How does an antibody grip a surface where positive charge and hydrophobic side chains lie side by side? The target, a prophage regulatory protein-like protein from Legionella, presents arginines and lysines among leucines and tryptophans, spread over helices and loops. A binder has to balance charge pairing and hydrogen bonding against close nonpolar packing.

Target sequence: MTDLQEPQIYYMKDVKQLTRRSPLTLRRWWEKGKFPKPTKLHSSVLAWNAATIHRWLDENVPETNHDE

Starting antibody Fv: VH: QVQLLESGGKLVKPGGSLRLSCAASGFTFDNYDMIWIRQAPGKGLEWISYIDPDGEKIIYADSLMGRFTISRDNAKNSLYLQMNSLRTEDTAVYYCARILQVKLGGMIIPVGFDHWGQGTLVTVSS VL: DIVMTQSPLSLPVTPGEPASISCRSSQSLLSSKGNNYLEWYLQKPGQSPQLLIYLASNRASGVPDRFSGSGSGTDFTLKISRVEAEDAGVYYCMQDLQKPGTFGGGTKVEIK

Computed backbone of the complex, before any changes:
């Protein structure tokens, strides 16, 4: 469950922290359709919908027994 | 079914070189961190080397003294270990393994080696 | 490197009885987020190692519930509530907090 303080938008910094993957790996993944594509904002900043990232994590990564 | 198959182990003389291969199948190889682990005969397990999905982060155990090189070819679903300047203490069964990742607290955490190959024996002896 | 110390070195067990294996680390394995980066592996005779427990207390997929892990910081325990013949082998703990990871020396469990 996302708490009220969770952002609606994630940037590359956030996605790197959540996935533990380099920008090169993430780019290769989304270019192959294995990861959600970002939106390019002004100044070439990459952004994702936070809900989309969490959905990807839920669908592609197993949970621990203690994930409550 | 996830499978990892090591090959290339054989008898070599001290000072020699050998390249080990690990063929992966049954999973998306280029999504996973990979690792080599060895076990000398009658001894315990020793962590050797780690590589991330695109080869950007590579870590070696200090005991290797720069003699081994880990690499991967994602197009061939293969992991490699190039071993140079081999010594008798390098005699071991060499395993490749896949690193398990789980979601905890909304993030991915690496948590252990969930699939191992059967191992390939390297013997370094004059 | 973080040194991992296991005890006992050898553990003969009668089938159906409990077993307990200790693992101690030279440094705390507890992260700032409260996770203990400690794993347990079993190597059955003639086989490759298999993951039993990760993050000190989580059973890996397919591992029977007679296996449980506990402990925090520097002291960890693997318990088998009722040992079965198939549980024979060498058990290793490993710290996964720092790379390179380090294994304990192993505990050989023998079924009498």

All structures and binding outcomes here are computed rather than measured. Numbering is sequential along each chain. Antibody residues are labelled heavy or light, and all others belong to the target. Each step mutates the working design, the best so far, and is compared with it.

The first step is heavy E56Y/K103F. In CDR-H2, heavy E56 hydrogen-bonds to target S22 and touches L24. In CDR-H3, heavy K103 lies along L57 and V61, forms salt bridges with D58 and E63, and pairs its backbone with that of P62. The variant is predicted to bind far worse and is dropped. It has no reliable bound structure, so neither mutation can be singled out.

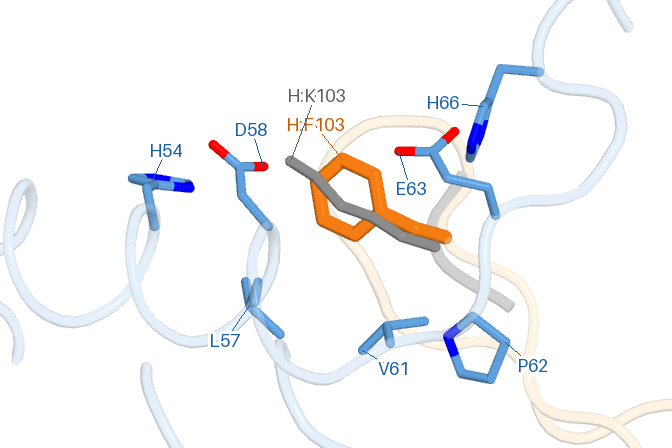
Heavy K103F near target L57, D58 and E63, with the old side chain gray, the new one orange and target residues blue. Here and below, any dashes link polar atoms that lie close in one sampled model; only those that persist from model to model count as bonds in the text.

Heavy Q101W/K103F combines the same lysine replacement with a change at CDR-H3 residue heavy Q101, which hydrogen-bonds to target R21. This is computed to be strongly unfavorable, and the starting design stays. Both mutations remove polar interactions, but the modelled complex is too uncertain to establish a cause.

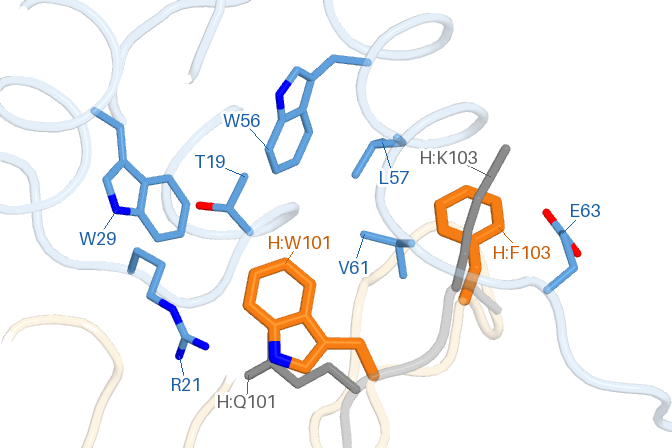
Heavy Q101W/K103F with target R21, W29, W56 and L57.

Heavy G105Y adds a ring at a CDR-H3 glycine that has no stable contact with the target. Predicted binding is essentially unchanged, and the glycine is retained. The tyrosine finds no steady partner either, which probably explains its lack of effect.

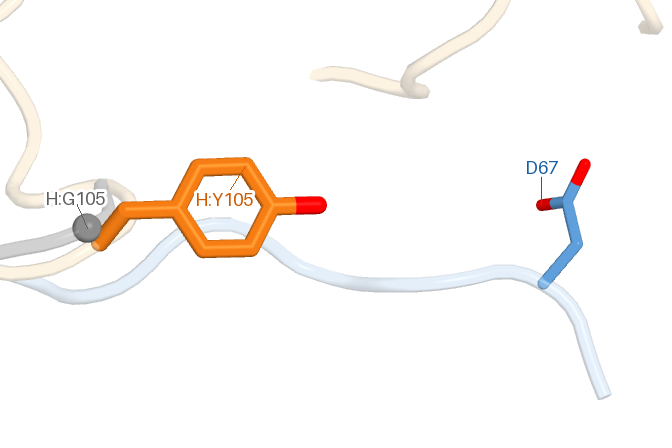
Heavy G105Y shown with target D67.

The next step joins heavy D33Q and light N58T. Heavy D33, in CDR-H1, forms a salt bridge with target R21, while light N58, in CDR-L2, bonds to the N65 backbone and touches H66. The pair is predicted to bind much worse and is discarded. No dependable placement emerges. Losing the charge opposite R21 is a plausible cause, though the light mutation may contribute.

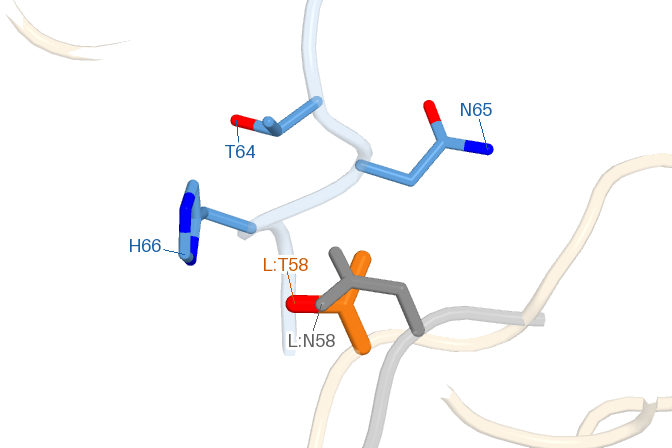
Light N58T beside target T64, N65 and H66.

Heavy N31F/K103F replaces the salt-bridging lysine together with a CDR-H1 asparagine, which hydrogen-bonds to target W29 and, through its backbone, to R21. The result is predicted to bind far better and becomes the working design. Heavy F31 keeps the backbone bond and packs against W29, K34, W56 and N60. Heavy F103 gives up the salt bridges but meets L18 and L57, still paired with P62. Nearby, heavy D30 loses its hold on R28. Burying nonpolar surface probably outweighs these polar losses. Since heavy K103F fares poorly with other partners, heavy F31 appears important, although its effect is not isolated.

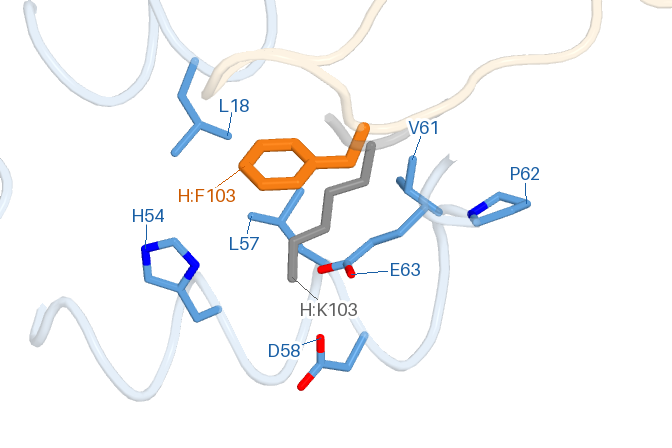
Heavy K103F among target L18, L57, D58 and E63.

In CDR-H3, heavy G106F/I108K alters a glycine that grazes target L18 and an isoleucine that rests on T19, L57 and V61 while pairing backbones with L18. The change is computed to be highly unfavorable and is not kept. Without a trustworthy structure, one can only suspect the cost of placing a charge against a largely nonpolar patch, or of crowding the loop.

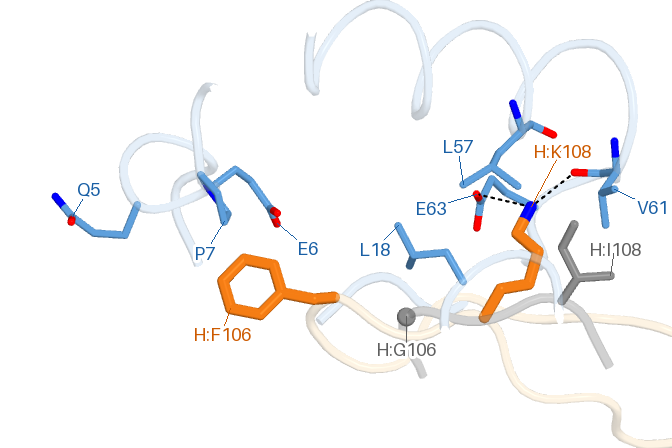
Heavy G106F/I108K with target L18, L57 and V61.

Heavy I108V trims one carbon from that same isoleucine, which covers T19, L57 and V61. It is predicted to bind about equally well, so isoleucine stays. Valine loses L57 but preserves the other packing and the backbone bond, apparently enough for this position.

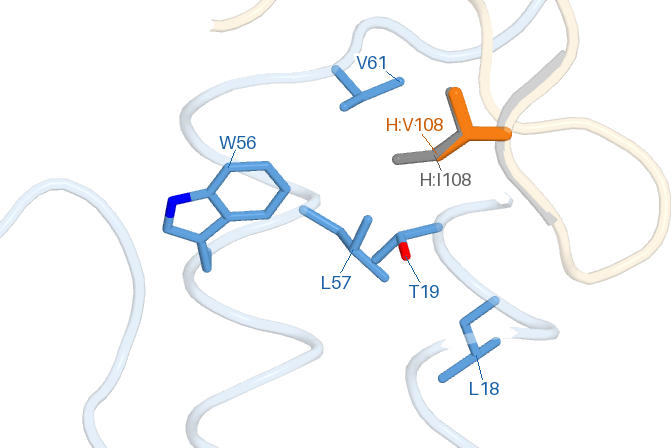
Heavy I108V against target T19, L57 and V61.

Heavy Q101W, now alone, replaces the glutamine bonded to target R21. The variant is predicted to bind worse and is set aside. Tryptophan reaches W29, W56 and V61, but the R21 bond disappears, as does the backbone pairing of heavy F103 with P62. The bulky ring seems to disturb more than its packing repays.

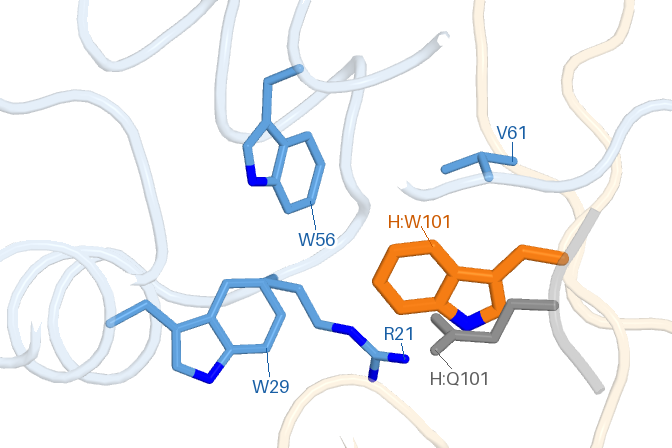
Heavy Q101W near target R21, W29, W56 and V61.

Heavy D33L exchanges the aspartate paired with target R21 for a nonpolar residue of similar shape. This is computed to be unfavorable, and aspartate remains. Leucine only brushes R21, and heavy F31 also loses its backbone bond to that arginine. Here the negative charge itself appears valuable.

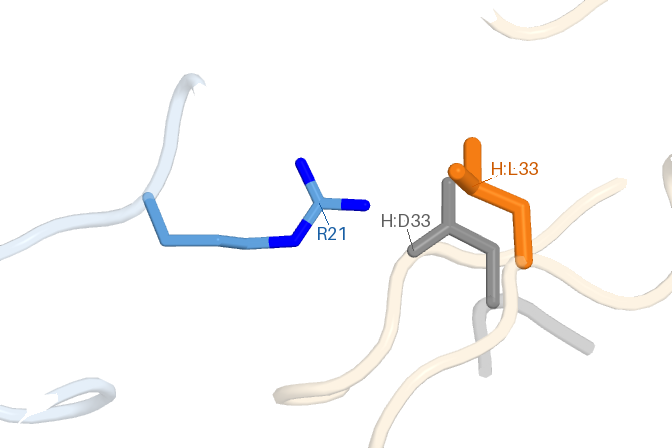
Heavy D33L opposite target R21.

Heavy F103K/M107R changes two CDR-H3 residues: the phenylalanine on target L18 and L57, and a methionine on L18 and R20. Predicted binding is worse, so neither mutation is adopted. Lysine recovers the D58 and E63 salt bridges but leaves L18, while arginine lies against Q17 and L18. Those bridges may be worth less than the ring's packing, though the arginine could share the blame.

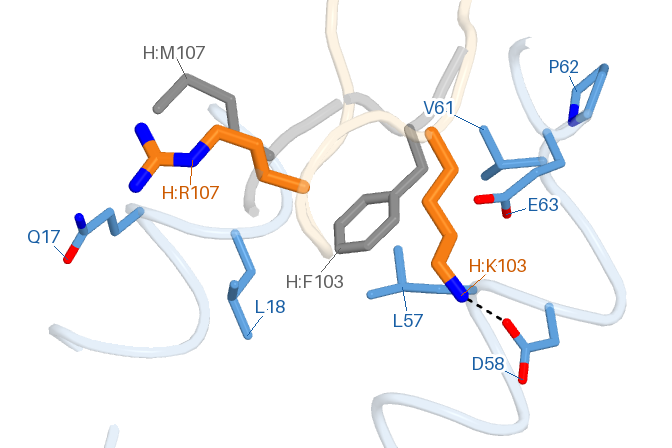
Heavy F103K/M107R with target Q17, L18, D58 and E63.

Heavy F31N/F103Y removes the ring lying on target W29 and W56 and adds a hydroxyl to the one on L18 and L57. The combination is predicted to bind far worse and is rejected. Its contacts cannot be assigned with confidence. Every variant pairing heavy N31 with an aromatic at heavy 103 has fared badly, suggesting that a ring there needs support from heavy F31.

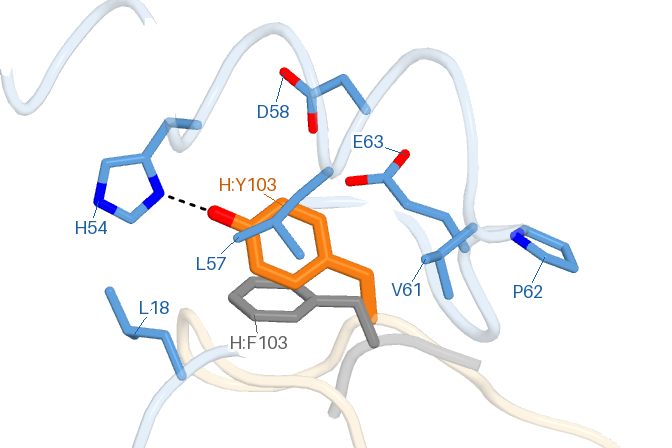
Heavy F103Y near target L18, L57 and P62.

Heavy V102I/M107R enlarges a CDR-H3 valine that skims target V61 and P62, and again replaces the methionine on L18 and R20. The computed effect is neutral, leaving the working design as it is. Isoleucine packs against P62, and arginine keeps L18 but approaches the like charge of R20. Unless the two effects cancel, arginine is tolerated, which points to heavy F103K as the earlier liability.

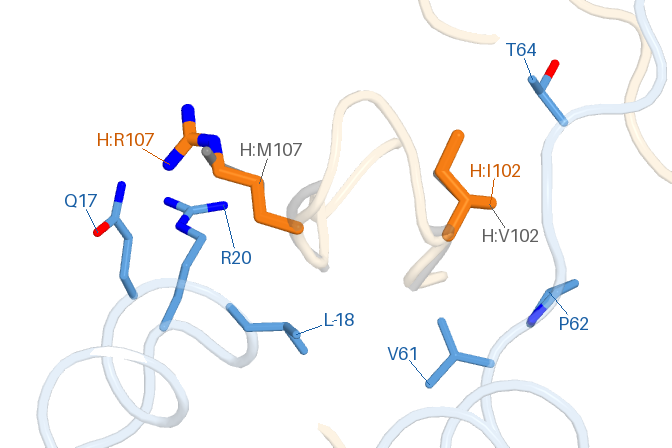
Heavy V102I/M107R with target L18, R20 and P62.

Heavy P53S/G106V replaces a CDR-H2 proline resting on target R21 and W29, along with the glycine near L18. This step is computed to be unfavorable and is not carried forward. Serine hydrogen-bonds to R21 but gives up the proline's packing, and valine scarcely reaches L18. Lost packing or altered loop geometry could be responsible, since proline and glycine both shape backbones.

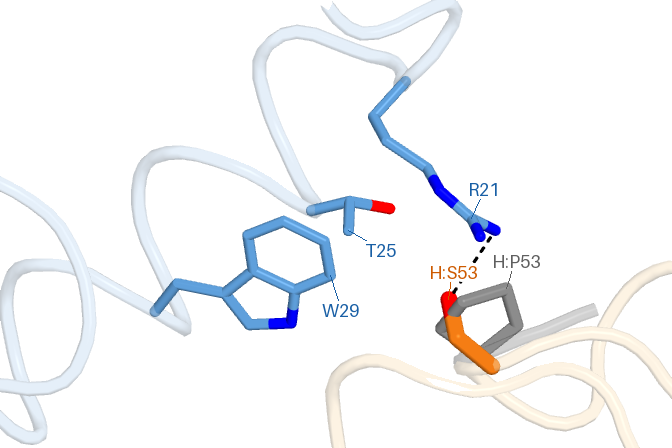
Heavy P53S beside target R21, T25 and W29.

Heavy F31R/D54P changes the ring on the target tryptophans and a CDR-H2 aspartate that hydrogen-bonds to T25 and forms a salt bridge with R28. The variant is predicted to bind much worse and is abandoned. No convincing bound arrangement is found. Arginine near K34 might be repelled, and proline might distort its loop.

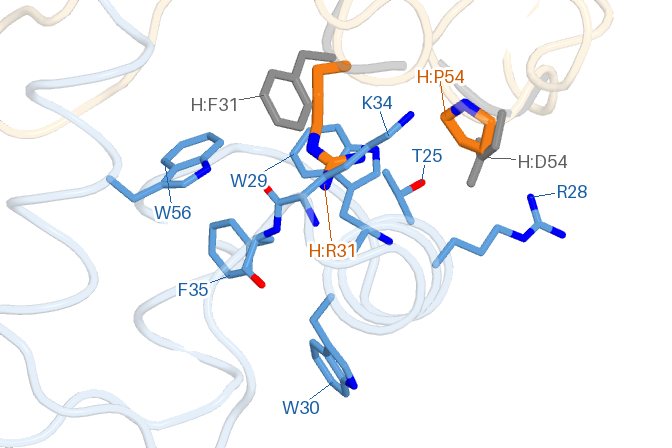
Heavy F31R/D54P laid onto the earlier design's pose, with target T25, R28, W29, K34 and W56.

Heavy D54Y/L104K replaces the same aspartate at T25 and R28, plus a CDR-H3 leucine touching target T64. It is predicted to bind better, and both mutations enter the working design. Tyrosine spreads over T25, R28 and W29, while heavy E56 takes up a hydrogen bond to T25. In exchange, heavy D30 loses K34 and heavy F31 loses its backbone bond to R21. Lysine simply keeps the T64 contact, so the tyrosine's broader packing is a plausible explanation, but the two are not tested apart.

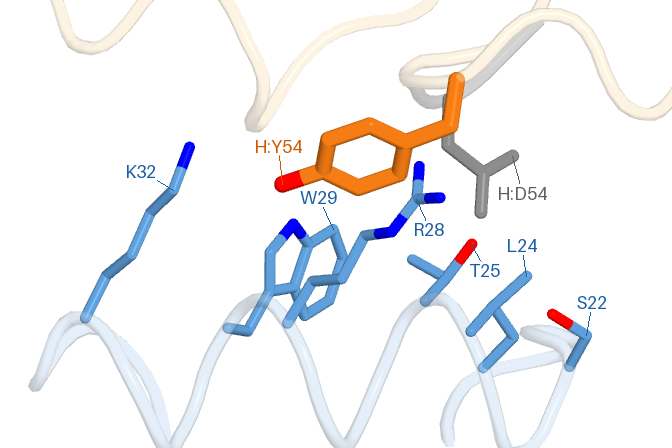
Heavy D54Y against target T25, R28 and W29.

In CDR-H3, heavy L100G/I108L removes a side chain that just reaches target P62 and reshapes the isoleucine now contacting L18, T19, W56, L57 and V61. The pair is computed to be unfavorable and is left behind. Glycine makes no lasting contact. Leucine keeps the L18 backbone pairing and adds a backbone bond to R20, but no longer packs against L18 or W56. A poorer fit or a floppier loop may outweigh the contacts regained in CDR-H1.

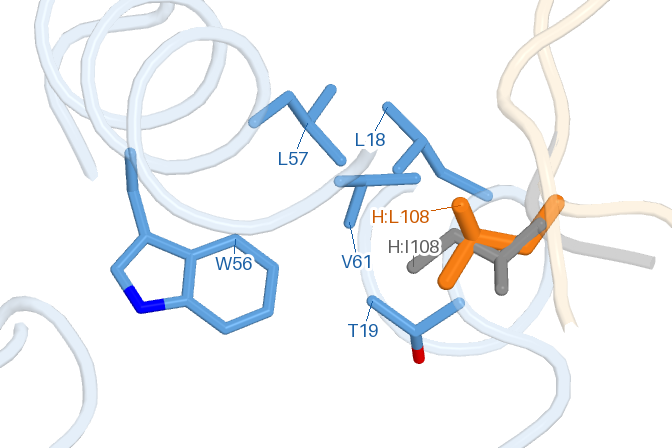
Heavy I108L among target L18, T19, W56, L57 and V61.

Heavy P110F replaces a CDR-H3 proline that by now makes only glancing contact with target R20. The mutation is computed to be favorable and is kept. Phenylalanine packs against both R20 and R21, and heavy Q101 regains its bond to R21. Aromatic rings suit arginine's flat, charged end and aliphatic stem, which likely accounts for the gain.

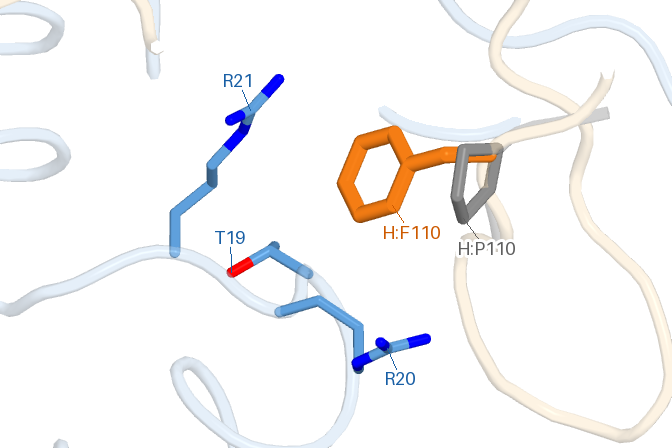
Heavy P110F with target T19, R20 and R21.

The best design overall carries heavy N31F/D54Y/K103F/L104K/P110F with an unchanged light chain. It is predicted to bind far better than the start, through a confidently modelled interface.

Final design: VH: QVQLLESGGKLVKPGGSLRLSCAASGFTFDFYDMIWIRQAPGKGLEWISYIDPYGEKIIYADSLMGRFTISRDNAKNSLYLQMNSLRTEDTAVYYCARILQVFKGGMIIFVGFDHWGQGTLVTVSS VL: DIVMTQSPLSLPVTPGEPASISCRSSQSLLSSKGNNYLEWYLQKPGQSPQLLIYLASNRASGVPDRFSGSGSGTDFTLKISRVEAEDAGVYYCMQDLQKPGTFGGGTKVEIK

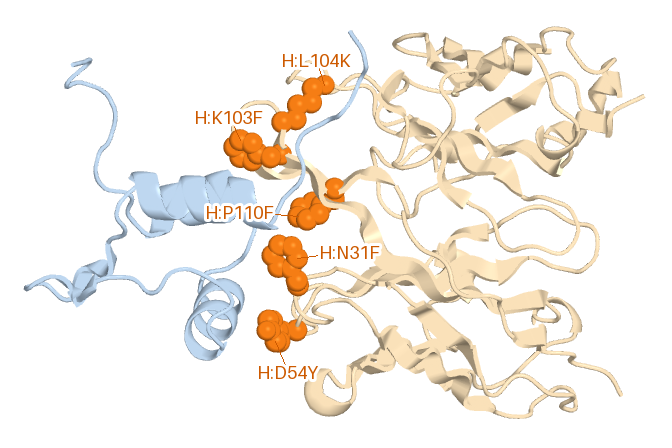
The whole final complex, with the target pale blue, the binder pale orange and side chains that differ from the start as orange spheres.

Against this target, the predictions favor aromatic packing built around preserved polar contacts to R21. They favor phenylalanine at heavy 31 on W29 and W56, together with phenylalanine at heavy 103 on L18 and L57. Another phenylalanine suits heavy 110 against R20 and R21, and tyrosine at heavy 54, tested only alongside heavy K104, covers T25, R28 and W29. Target R21 is best served by an acid at heavy 33 and a hydrogen-bonding glutamine at heavy 101. Heavy 108 suits a beta-branched hydrophobe, isoleucine or valine, with its backbone paired to L18.

The predictions disfavor neutralizing heavy 33, putting tryptophan at heavy 101, and placing a ring at heavy 103 without one at heavy 31. Less certainly, because the evidence comes from paired mutations, they argue against positive charge at heavy 31 or 108 and against adding or removing proline or glycine at heavy 53, 54, 100 and 106. Extra bulk that finds no partner, as at heavy 105, brings no predicted benefit.